The target is [ribosomal protein bS18]-alanine N-acetyltransferase from Candidatus Schekmanbacteria.

Target sequence: MTYDDMDEVLDIEKTSFPSPWTRTMFIAELERKGISFNYIVRTKDAEVKTILGYIVFWYLGEEAQIANIATNPEYLKRGIGEKLMRFSLNKIRALGSKEVFLEVRMSNLPAQSLYKKLGFEVYGIRKKYYSETGEDAILMYKPLAGL

Starting minibinder sequence: MFFTDPIDVLQGMRNHPDNPKYQEIRGKFRRKLAELYADGSFDMEERYARAMDIIDDYLEELKELFNELEEEANR

This is the structural model for those sequences.
């Protein structure tokens, strides 16, 4: 992910979330080198290279946090979210983290199903975490076995 | 030598997994994040900004501890 990706990333973000991250937040993530890891997936097409999805995660030593993940709504059901997650979990394991954390909307059943498939477990519920909608978050974590 | 790069500090603390000050700093960090997430009065942007402040404080405390431990090891 680079500064040149921001307009396309923000368009996906605004379409994907009721409370989208701002340009300022994405710029801050790009500037937190060594802590914030920012990846995109693009089409292979030579004429048009469309962002299919993106992820931001935080390396915090023993822990890592999935901070944001989105799939381009025009490219759903192509396994892009799973690809981003598996790539990121491999990176987090190589960095030496022992656990990965995330929050997911209670209503986002497809994402919850994906995270459970990837070995994430529910450890709590955060009431009214998504302030604009008043929606609860499901708190999930994954231990990284096999170092 | 002194390390200022956060990734080097975080990686270096893996050499001191049972250090009592390290575990205290981690416990404080986890508690502050949990308290932030439990407080429903912040919108997403405010929560993000406060989480970044908590992370920055955590990294600074770890940096200070790591530099102490590296200085001690080099004596």

All structures and effects described here are computed predictions, and binding has not been measured.

Trial 1 introduces T4I in a binder loop, where Thr4 has no stable contact with the target. Affinity is expected to stay about the same, so the starting design remains the parent sequence. Ile4 finds no partner either, which probably explains the neutral result, although binder Gln11 now rests against target Tyr59.

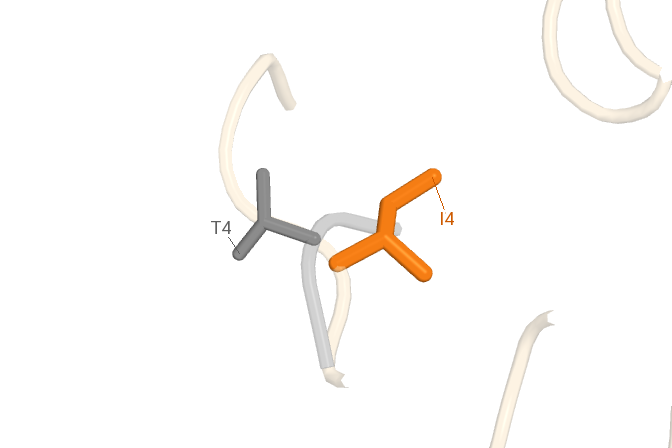
T4I, with the old side chain gray and the new one orange; target residues, blue in the close-ups, are too distant to appear here. Throughout, dashed lines are the polar contacts of just the one model drawn; a bond that most other predictions lack is treated as absent in the text.

Trial 2 combines Q11E, Y37D and Y48I. Binder Gln11 hydrogen-bonds to target Tyr59 and the Leu95 backbone, and binder Tyr37 contacts target Arg126 and Tyr129. Tyr48, in binder helix 3, lies against target Trp21, Met25, Glu29 and Trp58 and hydrogen-bonds to Glu29. The combination is expected to reduce affinity sharply and is discarded. The variant cannot be placed reliably on the target. Losing two aromatic rings while adding two negative charges is a plausible cause, but the effects cannot be separated.

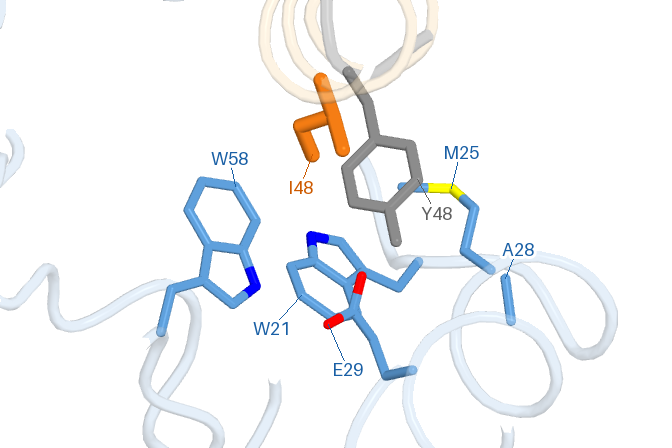
Y48I with target Trp21, Met25, Glu29 and Trp58.

Trial 3 makes L10I, D39Y and M44W. Leu10, in binder helix 1, sits against target Tyr59, Leu60 and Gly61. Binder Met44 touches target Trp21 and Met25, while the binder's loop residue Asp39 has no lasting partner. These substitutions are expected to hurt and are not kept. No dependable binding arrangement emerges, so contacts cannot show which is responsible.

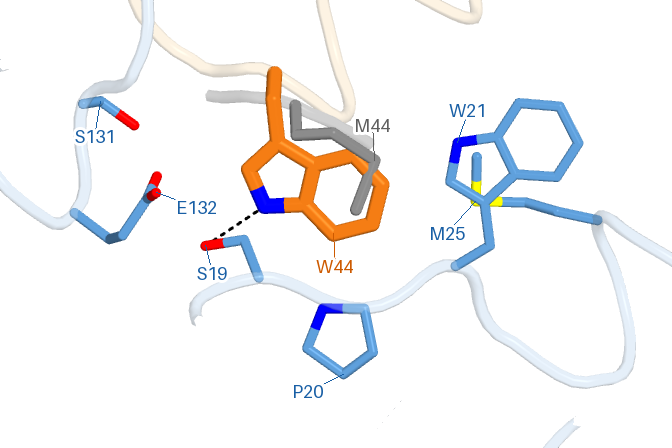
M44W with target Ser19, Pro20, Trp21 and Met25.

In trial 4, P6A replaces a helix 1 proline that touches target Ile35. Little change in affinity is predicted, and the parent sequence stands. Ala6 keeps the contact, suggesting that a small nonpolar side chain is enough here.

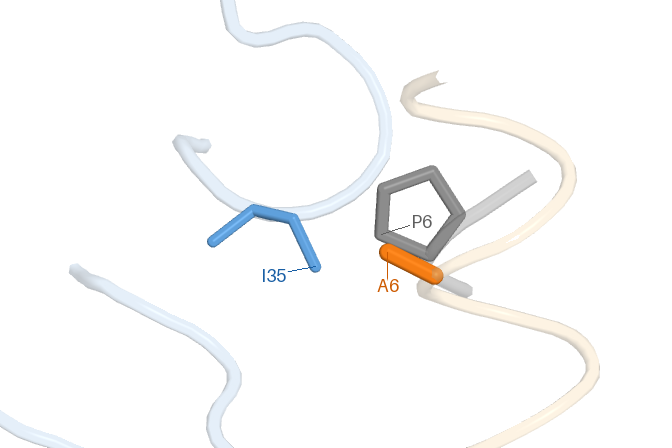
P6A beside target Ile35.

Trial 5 places L33R in binder helix 2, where Leu33 makes no consistent target contact. The substitution is expected to enhance affinity and enters the parent sequence. Arg33 forms a salt bridge with target Glu63, while binder Arg26 loses its own bridge to that residue. The long, positive side chain probably helps by reaching an acidic patch that leucine cannot engage.

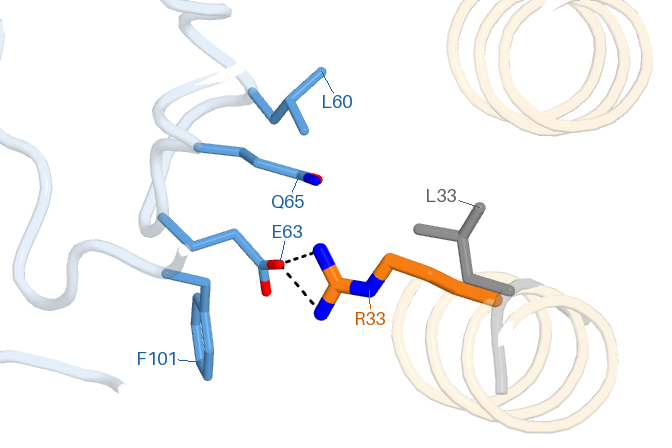
L33R with target Leu60, Glu63, Gln65 and Phe101.

Trial 6 combines Y22E, Y37N and M52F. Binder Tyr22 hydrogen-bonds to target Glu62, binder Tyr37 hydrogen-bonds to target Gln65 and leans on Tyr129, and binder Met52 touches target Arg32 and Trp58. The set is expected to reduce affinity and is dropped. Glu22 has no stable partner and Asn37 only grazes target Arg126 and Tyr129, although Phe52 adds target Glu29 to the methionine's contacts. The lost tyrosine interactions may outweigh the gains, and Glu22 may also be repelled by target Glu62.

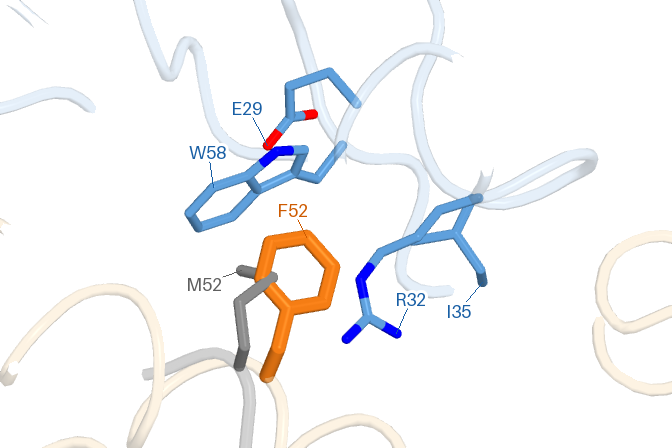
M52F with target Glu29, Arg32, Ile35 and Trp58.

Trial 7 makes Y37Q alone, again removing the ring that meets target Gln65 and Tyr129. This is expected to help, and Gln37 is carried forward with Arg33. The new amide hydrogen-bonds to target Glu103. Glutamine is one carbon longer than asparagine, which may let it reach a polar partner that Asn37 misses.

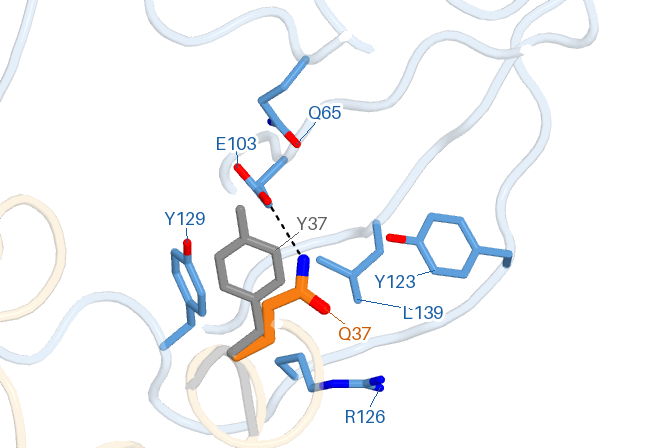
Y37Q with target Gln65, Glu103, Tyr123, Arg126 and Tyr129.

In trial 8, D43T alters a binder loop residue that only brushes target Ser131. Predicted affinity is essentially unchanged, and Asp43 stays. Thr43 makes the same glancing contact, consistent with a peripheral position.

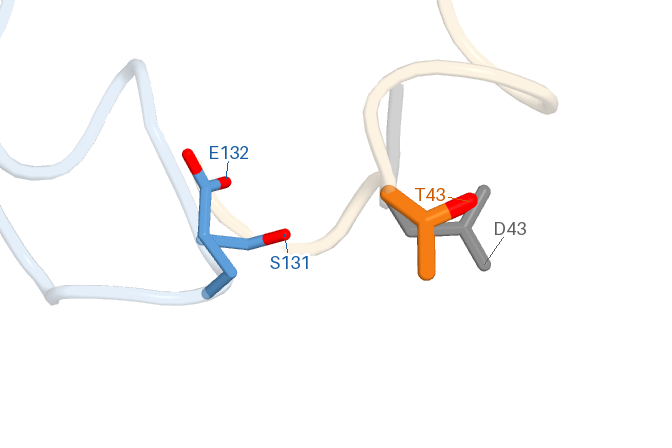
D43T near target Ser131 and Glu132.

Trial 9 makes Y48G, removing the side chain that lies against target Trp21, Met25 and Trp58 and hydrogen-bonds to Glu29. A large loss of affinity is expected, so Tyr48 is retained. As in trial 2, which also replaces this tyrosine, the binder has no reliable placement. The ring probably anchors the interface, and glycine may additionally destabilize helix 3.

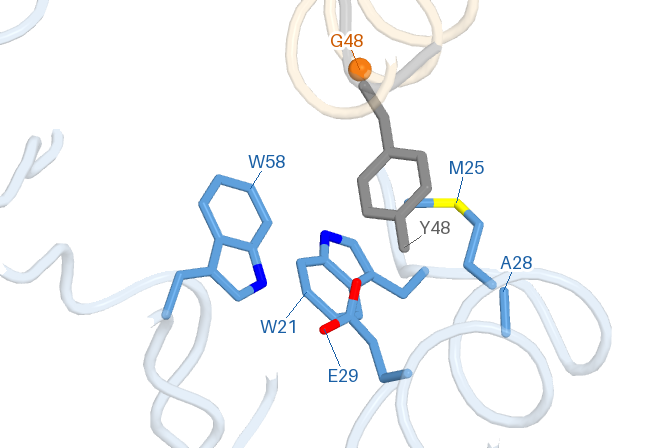
Y48G, overlaid on the parent's pose, with target Trp21, Met25, Glu29 and Trp58.

Trial 10 combines L10S, Q11W and F42S. Binder Leu10 covers target Tyr59, Leu60 and Gly61, binder Gln11 touches the same tyrosine, and binder Phe42 skims target Tyr129 and Ser131. Together the substitutions are expected to hurt badly, and none is kept. Ser10 hydrogen-bonds to target Tyr59 and the Leu95 backbone, but Trp11 and Ser42 hardly engage the target. Binder Pro6 and Ile7 also lose their packing, suggesting that the new hydrogen bonds cannot replace the nonpolar fit of helix 1.

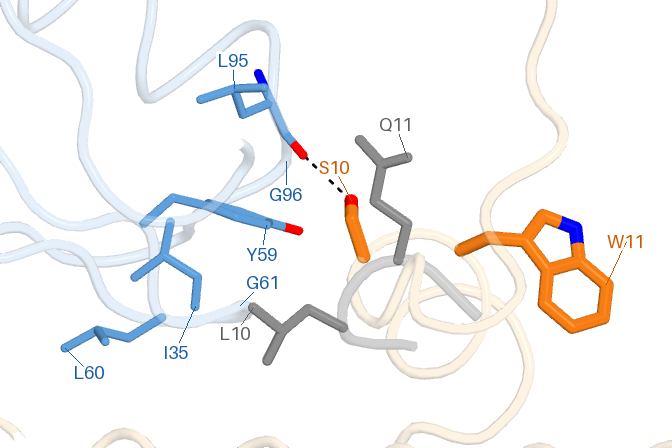
L10S and Q11W with target Tyr59, Leu60, Gly61 and Leu95.

Trial 11 makes Q37F, F42H and R47W. Binder Gln37 hydrogen-bonds to target Glu103, binder Phe42 lies at the edge of the interface, and binder Arg47 rests on target Tyr129. The changes are expected to reduce affinity and are set aside. Phe37 lies against target Glu103 and Arg126, His42 grazes target Ser131, and Trp47 meets target Trp58 and Tyr129. Likely costs are the lost hydrogen bond to Glu103 and the separation of binder Tyr48 from Trp58.

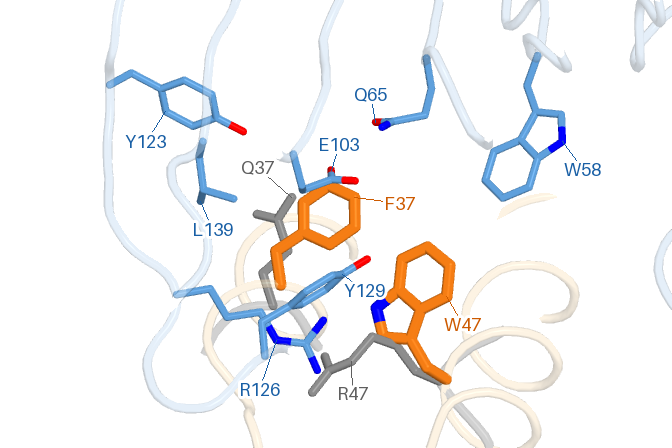
Q37F and R47W with target Trp58, Glu103, Arg126 and Tyr129.

In trial 12, L10F enlarges the side chain facing target Tyr59, Leu60 and Gly61. It is expected neither to help nor to hurt, and Leu10 remains. Phe10 keeps the same partners, while contact with target Ile35 passes from binder Leu59 to binder Ile55. The site apparently accommodates a larger hydrophobic group without benefiting from it.

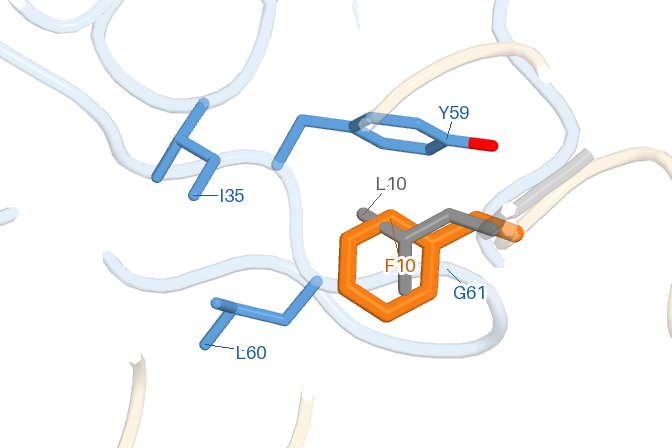
L10F with target Ile35, Tyr59, Leu60 and Gly61.

Trial 13 makes L10E, putting a carboxylate against the same target segment. This is expected to reduce affinity greatly, leaving the parent sequence unchanged. Glu10 only skims target Tyr59, Ala94 and Leu95. Binder Ile7 loses its packing, and binder Arg14 its hydrogen bond to the Leu95 backbone. The cost of burying a charge probably loosens helix 1 from the target.

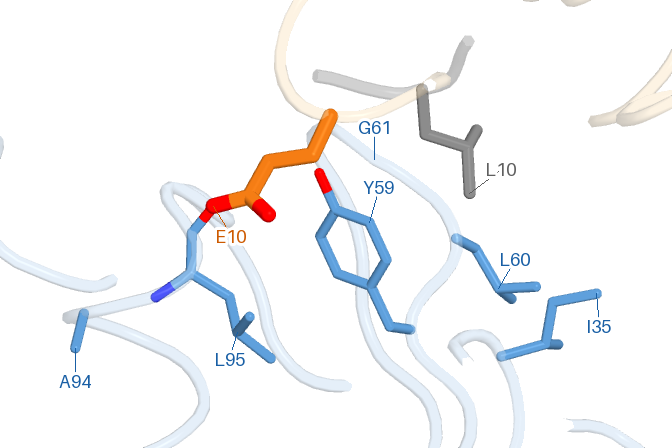
L10E with target Tyr59, Leu60, Gly61, Ala94 and Leu95.

Trial 14 combines I7A, D8Q and M52L. Binder Ile7 touches target Gly34 and Tyr59, binder Asp8 has no steady partner, and binder Met52 lies against target Arg32 and Trp58. The set is expected to enhance affinity, and all three join the parent sequence. Ala7 keeps only target Gly34, Leu52 keeps only target Trp58, and Gln8 remains unengaged, while binder Arg26 gains a salt bridge with target Glu62. The reduced packing does not explain the improvement. The new bridge or better helix formation by alanine and glutamine may contribute, but no single substitution can be credited.

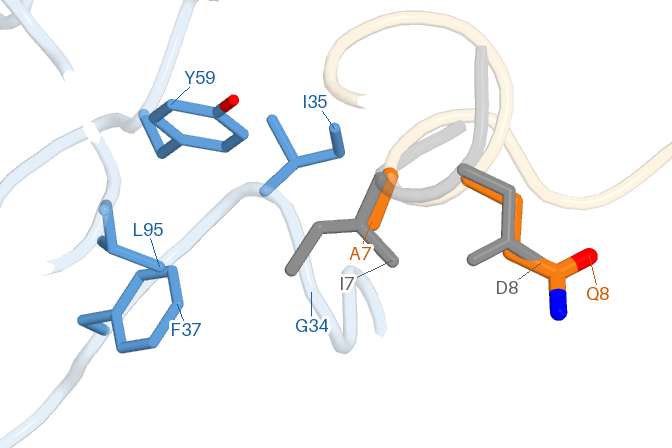
I7A and D8Q with target Gly34, Ile35 and Tyr59.

Trial 15 makes T4I, F42V and M44H. Binder Thr4 is still free of stable contacts, the backbone of binder Phe42 hydrogen-bonds to target Lys128, and binder Met44 nestles against target Ser19, Trp21 and Met25. The combination is expected to hurt and is not adopted. Ile4 stays unengaged, and the Val42 backbone bonds to target Ser131 instead. His44 hydrogen-bonds to target Trp21 and the Ser19 backbone but loses Met25. This patch may prefer a flexible nonpolar side chain, although position 44 is not changed in isolation.

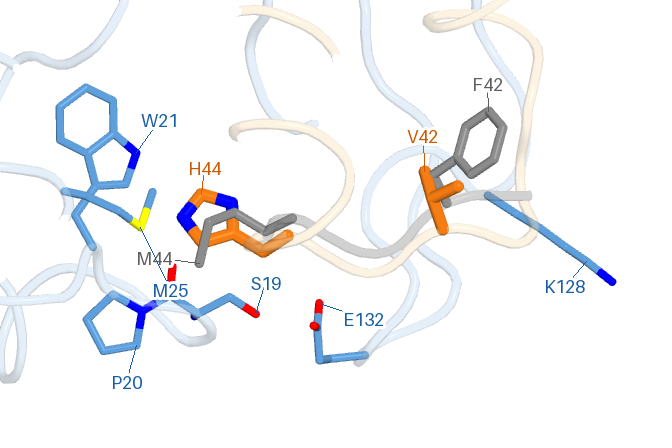
M44H and F42V with target Ser19, Trp21, Met25 and Lys128.

In trial 16, V9G removes a helix 1 side chain that has no persistent target contact. Predicted affinity falls steeply, and Val9 stays. The binder shifts, leaving Gly9 just within reach of target Lys33 and Gly34. New contacts form, but binder Pro6, Ala7 and Leu10 part from target Ile35, Gly34 and Leu60, respectively. Glycine probably makes the helix too flexible to hold these residues in place.

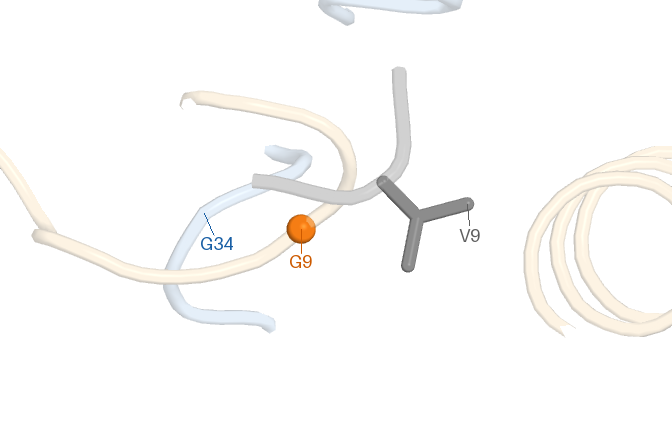
V9G near target Gly34, with the parent binder overlaid on the variant's pose.

Trial 17 applies T4I alone to the current parent sequence, in which Thr4 has no regular partner. Here it is expected to reduce affinity markedly and is rejected. Ile4 reaches target Ile35 and the binder moves, losing helix 1 contacts with target Gly34 and Gly61 and a hydrogen bond to Tyr59. Because the same substitution is neutral in trial 1, its effect appears to depend on the intervening changes. Perhaps the smaller Ala7 lets the binder slide toward a competing arrangement.

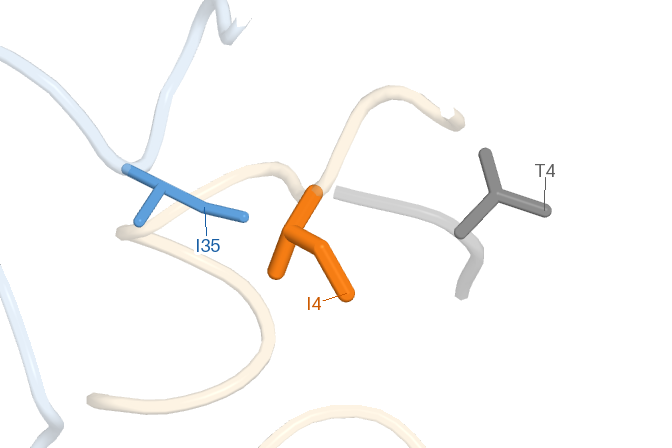
T4I near target Ile35, with the parent binder overlaid on the variant's pose.

Trial 18 makes L10K, replacing the leucine on target Tyr59, Leu60 and Gly61 with a positive side chain. This is expected to hurt severely, and the leucine is kept. The binder is displaced, with Lys10 lying against target Leu95 and Gly96 and hydrogen-bonding to the Ala94 backbone. Since either charge is costly and phenylalanine is tolerated, the site most likely requires a hydrophobic residue.

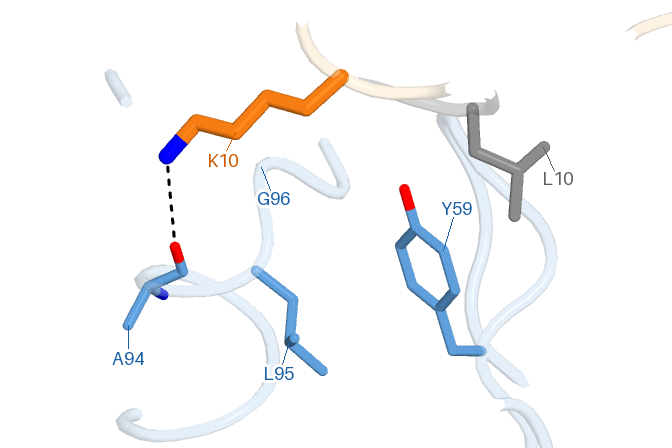
L10K with target Tyr59, Ala94, Leu95 and Gly96, with the parent binder overlaid on the variant's pose.

In trial 19, A38G removes a helix 2 methyl group that lightly touches target Arg126. The substitution is expected to reduce affinity and is not retained. Gly38 keeps the marginal contact, but binder Arg33 switches from target Phe101 to Glu63, binder Gln37 switches from target Tyr123 to Glu103, and binder Arg26 loses its bridge to Glu63. These exchanges do not clearly explain the loss, which may instead reflect a less stable helix.

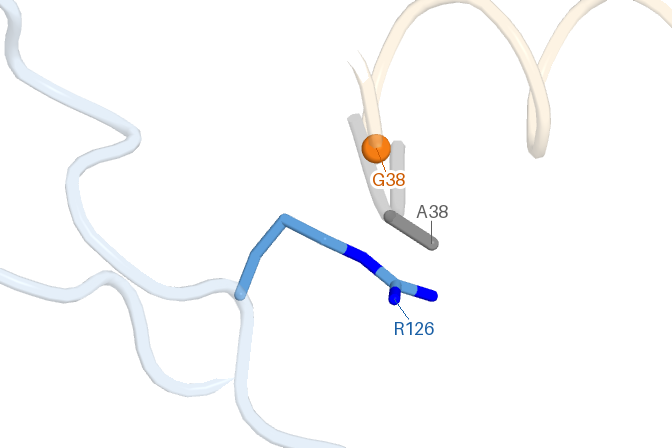
A38G beside target Arg126.

The best design carries I7A, D8Q, L33R, Y37Q and M52L. Its interface is modelled with confidence, and the substitutions together are expected to enhance affinity greatly over the starting design.

Final sequence: MFFTDPAQVLQGMRNHPDNPKYQEIRGKFRRKRAELQADGSFDMEERYARALDIIDDYLEELKELFNELEEEANR

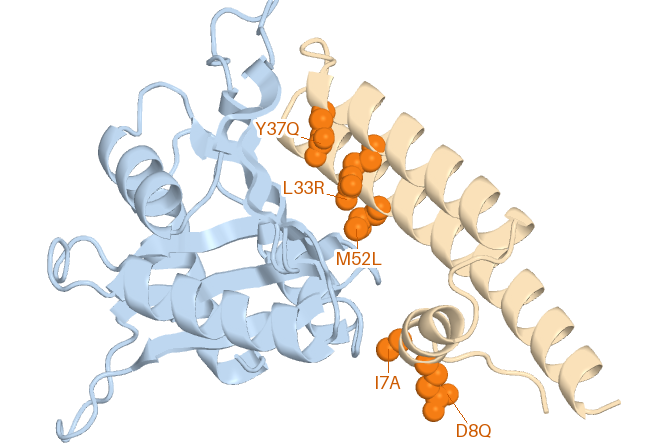
The final complex, with the target pale blue, the binder pale orange and side chains that differ from the start as orange spheres.

The predictions favor a binder with two hydrophobic anchors. Position 10 needs a nonpolar side chain, leucine or phenylalanine, against target Tyr59, Leu60 and Gly61. Position 48 favors tyrosine, whose ring meets target Trp21, Met25 and Trp58 while it hydrogen-bonds to Glu29. Binder Met44, Leu52 and Ile55 extend this nonpolar surface, and small residues suffice at positions 6 and 7.

Along helix 2, the predictions favor long positive or polar side chains. Binder Arg26 and Arg30 pair with the acidic patch formed by target Glu62, Glu63 and Glu99. Arginine at position 33 and glutamine at position 37 are each expected to help, although their partners vary: in the final model, Arg33 rests on target Phe101, and Gln37 hydrogen-bonds to target Tyr123 and, through its backbone, to Arg126. The predictions disfavor a charge at position 10, the loss of Tyr48, isoleucine at position 4 in the final background, and glycine at helical positions 9 and 38, even though these two scarcely contact the target.